Scientist: The target is Spt5, a transcription elongation factor from Pyrococcus furiosus. The site is an exposed strand flanked by helices and loops.

Target sequence: MAGKIFAVRVTHGQEETTAKLIYSKVRTYNLPIYAILAPSRVKGYIFVEAPNKGVVDEAIRGIRHARGVLPGEVPFKEIEHFLEEKPAVSGLEPGDLVEVIAGPFKGQKAKVVKIDESKDEVVVQFIDAIVPIPVTIKGDYVRLISKLQKEE

Starting 64-residue minibinder: SIEEFFKFLPKKKKAVLLLKRLREEGNEVEVEILELDLKKGGFAVLKIKINGIEHLFIVRKKDQ

Here is the predicted structure of the unmutated complex.
Amino acid sequence: MAGKIFAVRVTHGQEETTAKLIYSKVRTYNLPIYAILAPSRVKGYIFVEAPNKGVVDEAIRGIRHARGVLPGEVPFKEIEHFLEEKPAVSGLEPGDLVEVIAGPFKGQKAKVVKIDESKDEVVVQFIDAIVPIPVTIKGDYVRLISKLQKEE
Amino acid sequence: SIEEFFKFLPKKKKAVLLLKRLREEGNEVEVEILELDLKKGGFAVLKIKINGIEHLFIVRKKDQ
């Protein structure tokens, strides 16, 4: 039988801990929970698959850091979005044109010099700068304006 | 391995189909099995890394 997905509000920073505590209770009492998902970049919530909300309410009763089950189901499409998330710098290449959308350089356009996917950072040179010095900016603070096009 | 993980779960589960689709589309999908209970109704506890982002999955084995 296909389960429904519910969001459980949890204490910020305790998402995996709470998921493991719920799991322990589910095993102990053999509750009809089908899955528990704690995406690492979703703060304050975890997702639980069950036949109905009442089962989830029981599963979290008495669990430290579980603060309640949100009303309504979570469409699987929302779960897809959480799982398809990539580092913000993914797909950027040297030579690309970006715009800074947050931070002290907001509104300025820059050319990508190099990318650090592990830190989700990009090194850029601002195109309007009098002195073209490289500046490291968080990936979330830039957006792609155009790709550097190369012939074949 | 991710292939062993897919054999553990029902092929019709939406999450399994999504992970297979993501891998076929060229996304990096890695599976680390933290706990595996092979008994009927048992769970797998997994860390699944998709394009460098880790997620905790706790998934019940579905009966036939």

Colleague: All structures and outcomes here come from computation, not from experiment. Each candidate is compared with the parent sequence, the best design so far.

Scientist: Binder Ile50, in strand 2, touches target Leu83, and Arg60, in strand 3, hydrogen-bonds to the target backbone at Leu31, Ile33 and Tyr34. Should I worry that I50W with R60Y might wreck binding?

Colleague: Yes, predicted binding is far worse. No reliable pose emerges, so contacts can't show which mutation is responsible.

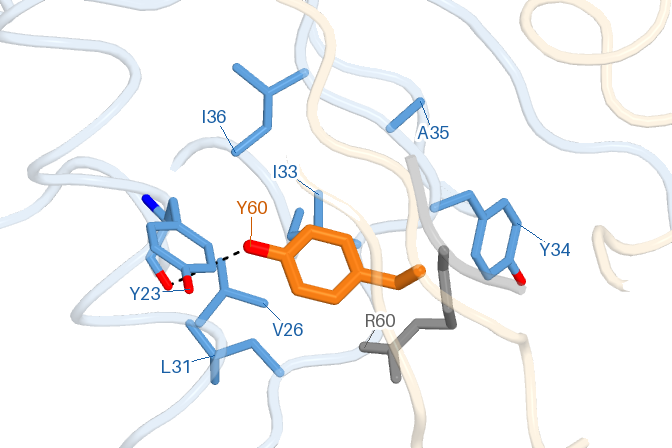
R60Y near target Leu31, Ile33 and Tyr34, with the old side chain gray, the new one orange and target residues blue. Throughout, dashed lines are the polar contacts of just the one model drawn; the text follows the consensus of the predictions, so the two can differ.

Scientist: Binder loop residue Asn27 grazes target Lys86, while Leu56, in strand 3, lies against target Glu16, Lys20 and Ala38. Does N27Y with L56D compromise binding?

Colleague: Yes, severely, in the prediction, and no dependable pose remains. Partly burying aspartate's charge near target Glu16 could be costly, though Tyr27 may contribute.

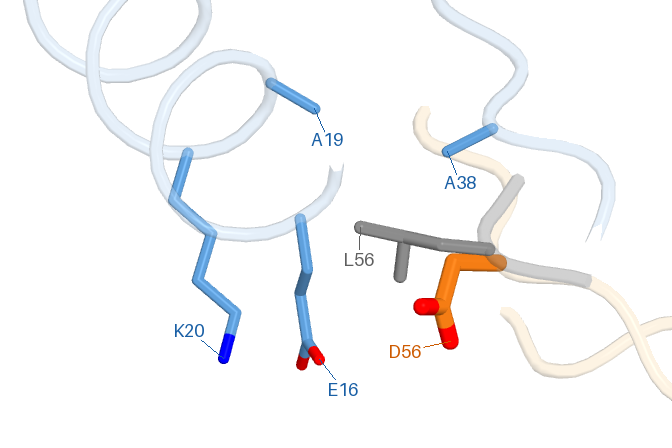
L56D beside target Glu16, Ala19, Lys20 and Ala38.

Scientist: Would L18F with I53K be a gain or a loss? Binder Leu18, in helix 2, touches target Phe76, Glu80 and Leu83; Ile53, in strand 3, touches target Arg41, Lys86 and Pro87.

Colleague: Neither, as modelled. Phe18 also reaches target Glu84. Lys53 forms a salt bridge with target Asp120 but sits near the target's positive Arg41, so attraction and repulsion may cancel.

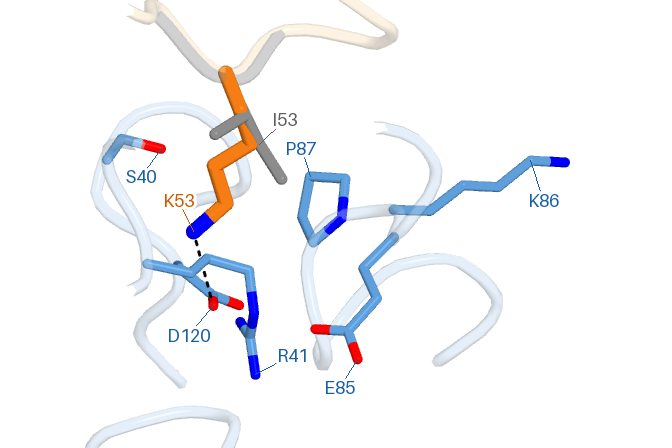
I53K among target Arg41, Pro87 and Asp120.

Scientist: In which direction do K14T, I53Y and E54N push binding? Binder Lys14, in helix 2, touches target Phe76, and Glu54, next to Ile53, bonds through its backbone to target Ser40.

Colleague: Predicted binding stays put. Thr14 hydrogen-bonds to target Gly3 and Glu49, and Tyr53 to target Arg41, but Asn54 loses a bond to the target's Ser40 backbone, perhaps offsetting that.

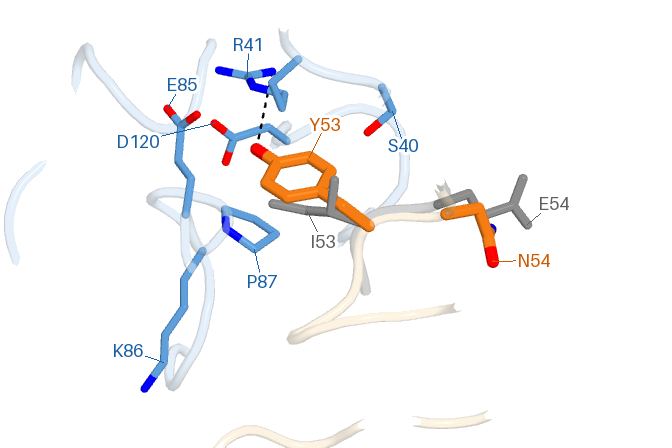
I53Y and E54N near target Ser40, Arg41 and Pro87.

Scientist: Should I fear L56W, I58M and V59W, all in strand 3? Beyond Leu56, binder Ile58 rests on target Tyr23 and Ile36, and Val59 skims target Tyr34 and Ala35.

Colleague: No, they seem to leave predicted binding alone. Trp56 spreads onto target Ala19, Tyr23 and Ile36, while Met58 and Trp59 reach target Ala35. The backbone pairing between binder and target strands survives, which may explain the tolerance.

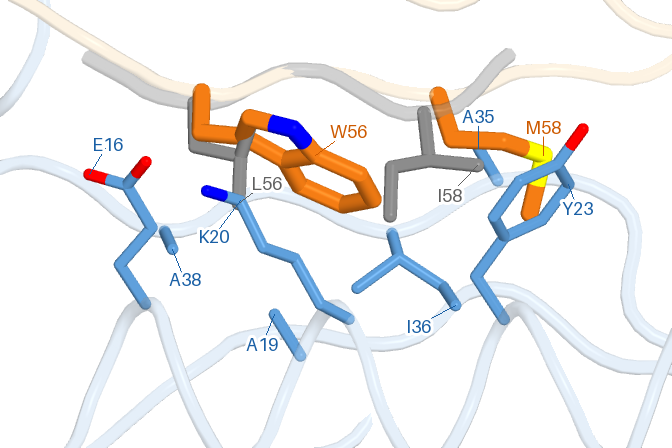
L56W and I58M against target Ala19, Tyr23 and Ile36.

Scientist: Does A15I with I58G compromise binding? Binder Ala15, in helix 2, only brushes target Phe76, and Ile58 sits against target Tyr23 and Ile36.

Colleague: Yes, a large loss is predicted. Ile15 reaches target Ala35, and Gly58 keeps only the backbone bond to target Ile36. Glycine probably leaves a cavity and loosens the strand, though its effect isn't isolated.

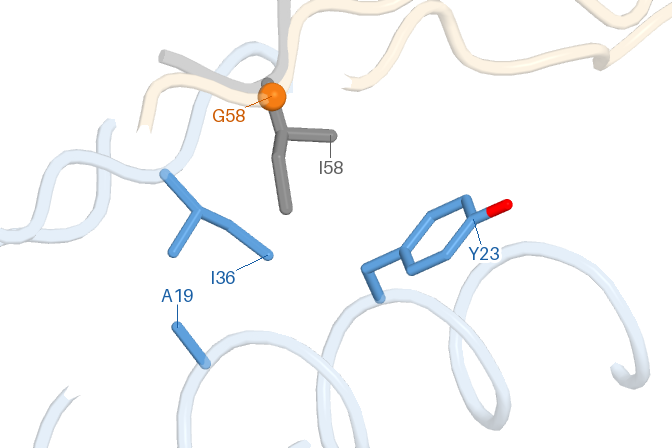
I58G beside target Ala19, Tyr23 and Ile36.

Scientist: Are L18F, L22N and R60M a gain or a loss? In helix 2, binder Leu18 touches target Phe76 and Leu22 touches target Glu84, while Arg60 bonds to the target backbone.

Colleague: A predicted loss. Asn22 hydrogen-bonds to target Glu84. Met60 touches target Tyr23 and Val26 but cannot make arginine's bonds to target Leu31 and Ile33. Since L18F is tolerated alongside I53K, the other mutations are likelier causes.

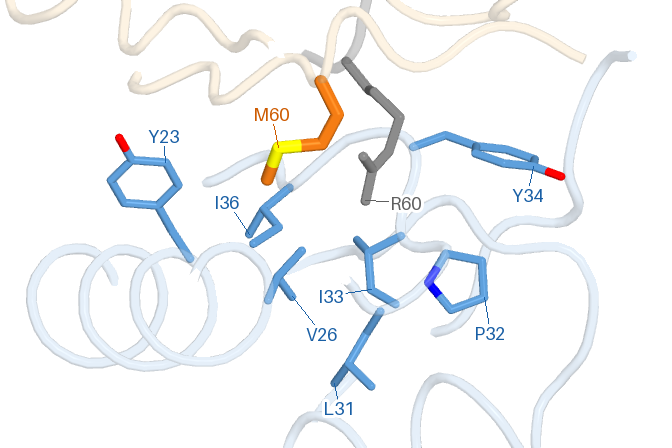
R60M among target Tyr23, Val26, Leu31 and Ile33.

Scientist: Binder Phe43, in strand 2, covers target Tyr23, Val26 and Arg27, and Leu56 meets target Lys20 on the same helix. Which way does F43V with L56W push binding?

Colleague: Sharply downward in the prediction, with no trustworthy pose. Trp56 is tolerated in another combination, so I suspect valine is too small to replace the ring.

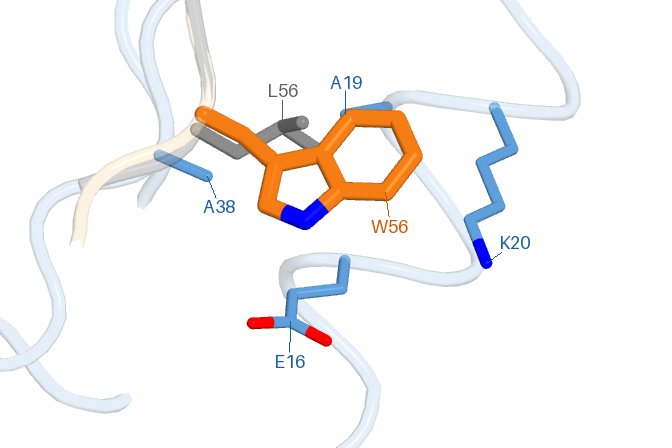
L56W near target Glu16, Ala19, Lys20 and Ala38.

Scientist: I'm worried about E25K, I53K and F57M. Should I be? Binder Glu25, in helix 2, has no lasting contact, Ile53 touches target Arg41, and Phe57, in strand 3, touches target Leu37 and Leu83.

Colleague: No, predicted binding improves greatly, and this becomes the parent sequence. Lys25 forms salt bridges with target Glu80 and Glu84, Lys53 bonds to the target's Glu85 backbone, and Met57 retains target Leu37. Reversing a negative charge facing an acidic patch plausibly helps, but no mutation is isolated.

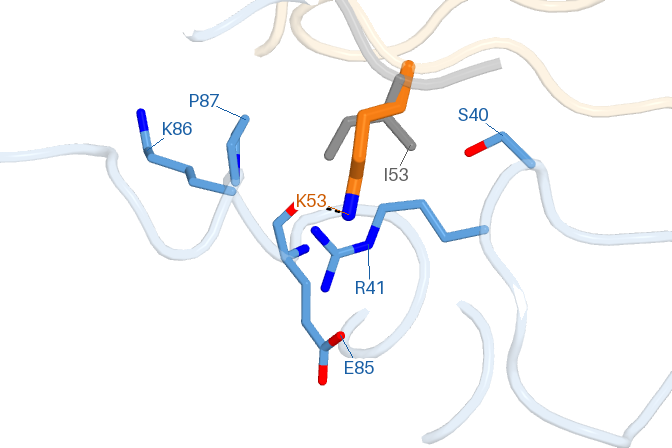
I53K near target Arg41, Glu85 and Pro87.

Scientist: Does L9Q with K12S compromise binding relative to that parent sequence? Neither binder loop residue touches the target consistently.

Colleague: No, it's a slight predicted improvement, and both carry forward. Ser12 hydrogen-bonds to target Glu49, possibly steadying the loop, while Gln9 still has no regular partner.

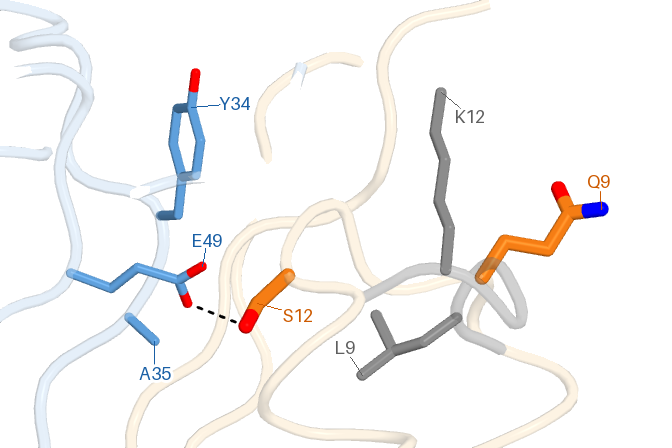
K12S and L9Q near target Tyr34 and Glu49, with the old binder laid onto the new pose.

Scientist: Would L19M with K53V be a gain or a loss? Binder Leu19, in helix 2, makes no persistent contact, and Lys53 now lies against target Arg41 and Pro87.

Colleague: A predicted gain, giving a new parent sequence. Val53 keeps those contacts without a positive charge beside target Arg41. That relief may help, but Met19, though still without a target partner, could act indirectly.

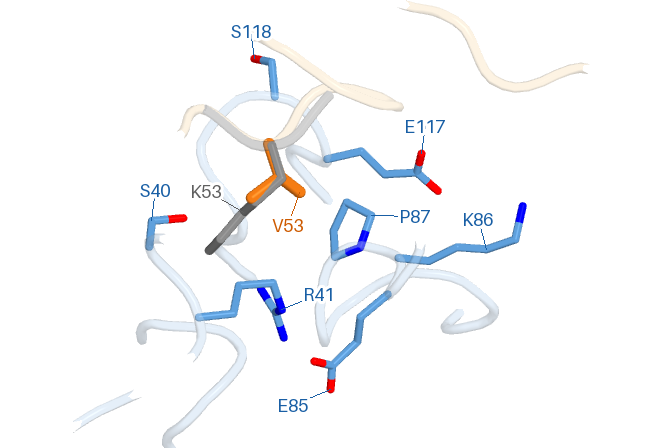
K53V beside target Arg41 and Pro87.

Scientist: Where do S12P, E28D and I58F push binding? Binder Ser12 bonds to target Glu49, loop residue Glu28 has no stable contact, and Ile58 touches target Tyr23.

Colleague: Far downward, as computed. Pro12 trades its hydrogen bond for contact with target Tyr34, Asp28 stays free, and Phe58 adds target Ala19 and Lys20. Proline may distort the loop, or the phenyl ring may crowd the target helix.

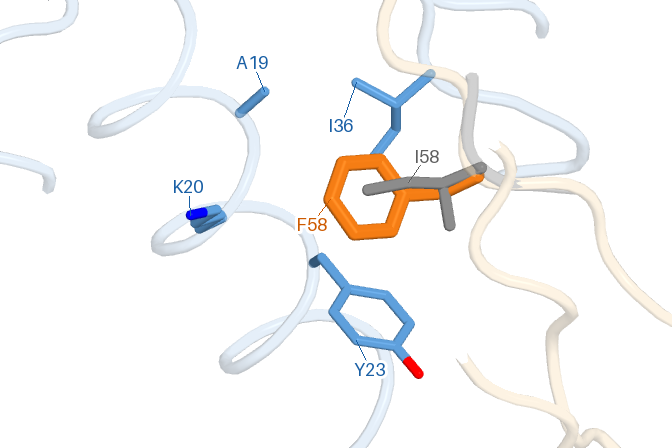
I58F against target Ala19, Lys20, Tyr23 and Ile36.

Scientist: Should L18Y, I58F and R60P worry me? Binder Leu18 nestles among target Phe76, Ile79, Glu80 and Leu83, Ile58 meets target Tyr23, and Arg60 pairs with target Tyr34.

Colleague: Yes, binding is predicted to worsen greatly. Tyr18 bonds to target Glu84 but leaves Ile79, and Phe58 again reaches target Ala19. Pro60 lacks both a backbone NH and arginine's side chain, and that position's hydrogen bonds vanish, probably contributing.

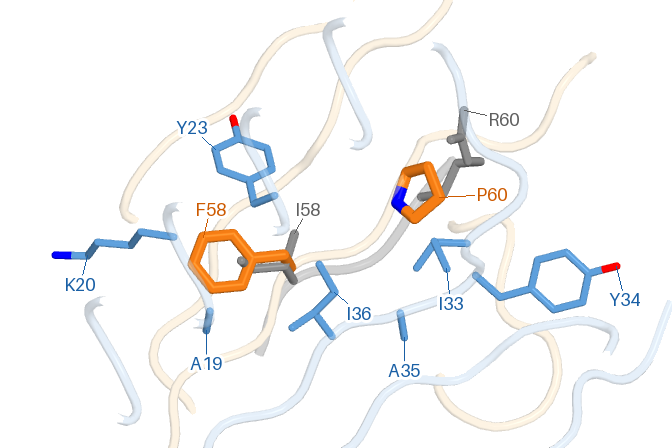
I58F and R60P near target Tyr23, Tyr34 and Ile36.

Scientist: Does E24K with V53K compromise binding? Binder Glu24, in helix 2, has no regular partner, and Val53 touches target Arg41 and Pro87.

Colleague: No, it roughly matches the parent sequence in the prediction. Lys24 stays free, and Lys53 bridges to target Asp120, perhaps balancing repulsion from Arg41. That cautions against crediting valine alone for the earlier gain.

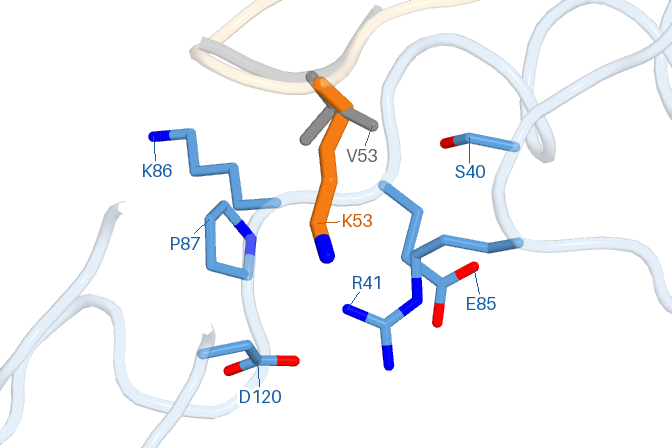
V53K among target Arg41, Pro87 and Asp120.

Scientist: Is V53K a gain or a loss when paired with R21K? Binder Arg21, in helix 2, touches target Phe76 and forms a salt bridge with target Glu80.

Colleague: Neither one is predicted. Lys21 keeps target Phe76 but drops the bridge, while Lys53 again reaches target Asp120. The lost bridge seems dispensable or compensated.

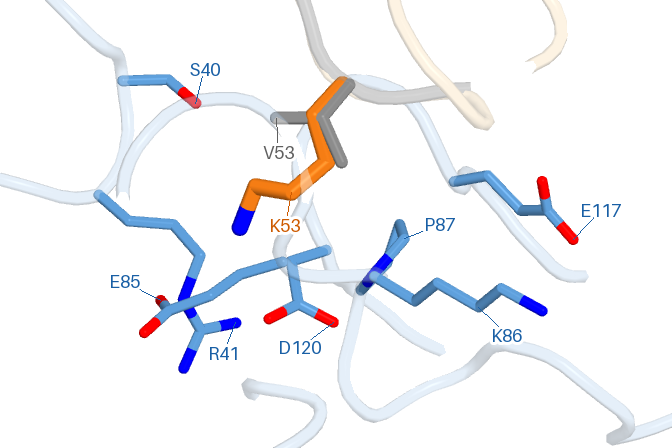
V53K near target Arg41, Glu117 and Asp120.

Scientist: In which direction do F43W, I58L and R60H push binding? Binder Phe43 and Ile58 share target Tyr23, and Arg60's side chain bonds to target Asn30, Leu31 and Ile33.

Colleague: Nowhere much, as modelled. Trp43 extends to target Ile33 and Tyr34, and Leu58 touches target Tyr23 and Ile36. His60 keeps the backbone pairing but loses the side-chain bonds, which the larger ring at 43 may offset.

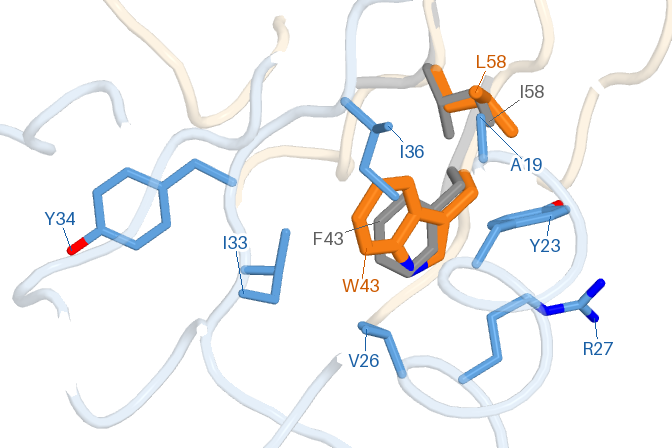
F43W and I58L against target Tyr23, Val26, Arg27 and Ile36.

Scientist: Might K11L with K14R wreck binding? Binder loop residue Lys11 touches target Tyr34, while Lys14 bonds to target Gly3 and lies against target Ile5, Glu49 and Phe76.

Colleague: Binding is predicted to worsen. Leu11 retains target Tyr34, but Arg14 loses target Ile5 and Glu49. Arginine's broader tip may fit less well, though either mutation could be responsible.

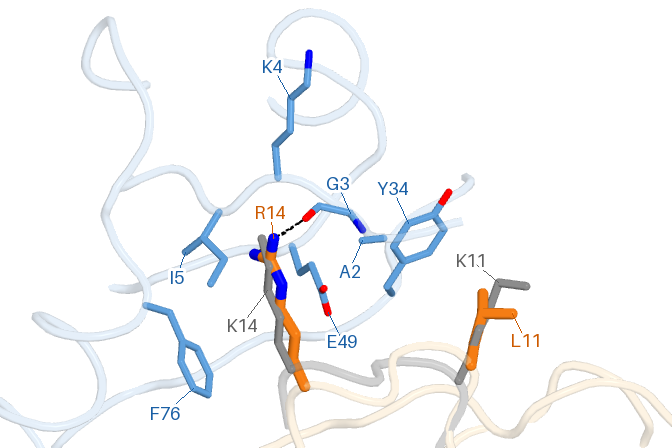
K14R and K11L near target Ile5, Tyr34, Glu49 and Phe76.

Scientist: Which candidate is best overall?

Colleague: The one carrying L9Q, K12S, L19M, E25K, I53V and F57M. Its interface is confidently modelled, and it is predicted to bind far better than the start.

Its sequence: SIEEFFKFQPKSKKAVLLMKRLREKGNEVEVEILELDLKKGGFAVLKIKINGVEHLMIVRKKDQ

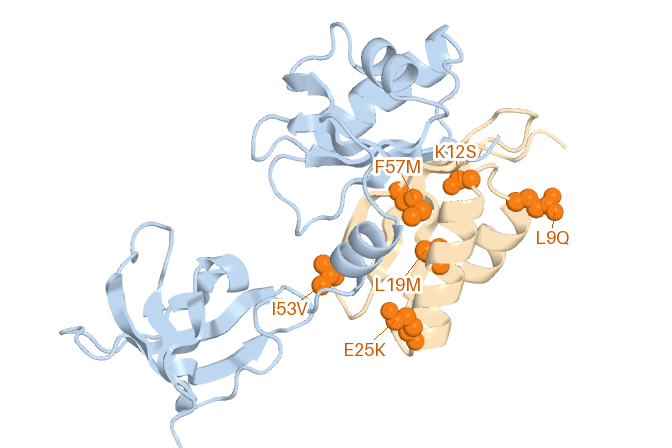
The final complex, with the target pale blue, the binder pale orange and side chains that differ from the start as orange spheres.

Scientist: So what does this target want from a binder?

Colleague: The predictions favor a strand whose positions 56, 58 and 60 pair with the target backbone at Ala38, Ile36 and Tyr34. Around target Tyr23, they favor an aromatic residue at binder position 43, a hydrophobic one at 56 and a medium-sized hydrophobic one at 58. Arginine suits 60, although histidine is tolerated alongside Trp43 and Leu58.

On binder helix 2, they favor hydrophobic Leu18 against target Phe76 and Leu83, and a positive residue at 25 facing target Glu80 and Glu84. Serine at binder position 12 may add a little, and 53 accepts varied side chains.

They disfavor valine at binder position 43, aspartate at 56, glycine or phenylalanine at 58, and proline, tyrosine or methionine at 60. Each of those appears alongside other mutations, so the individual blame remains an inference.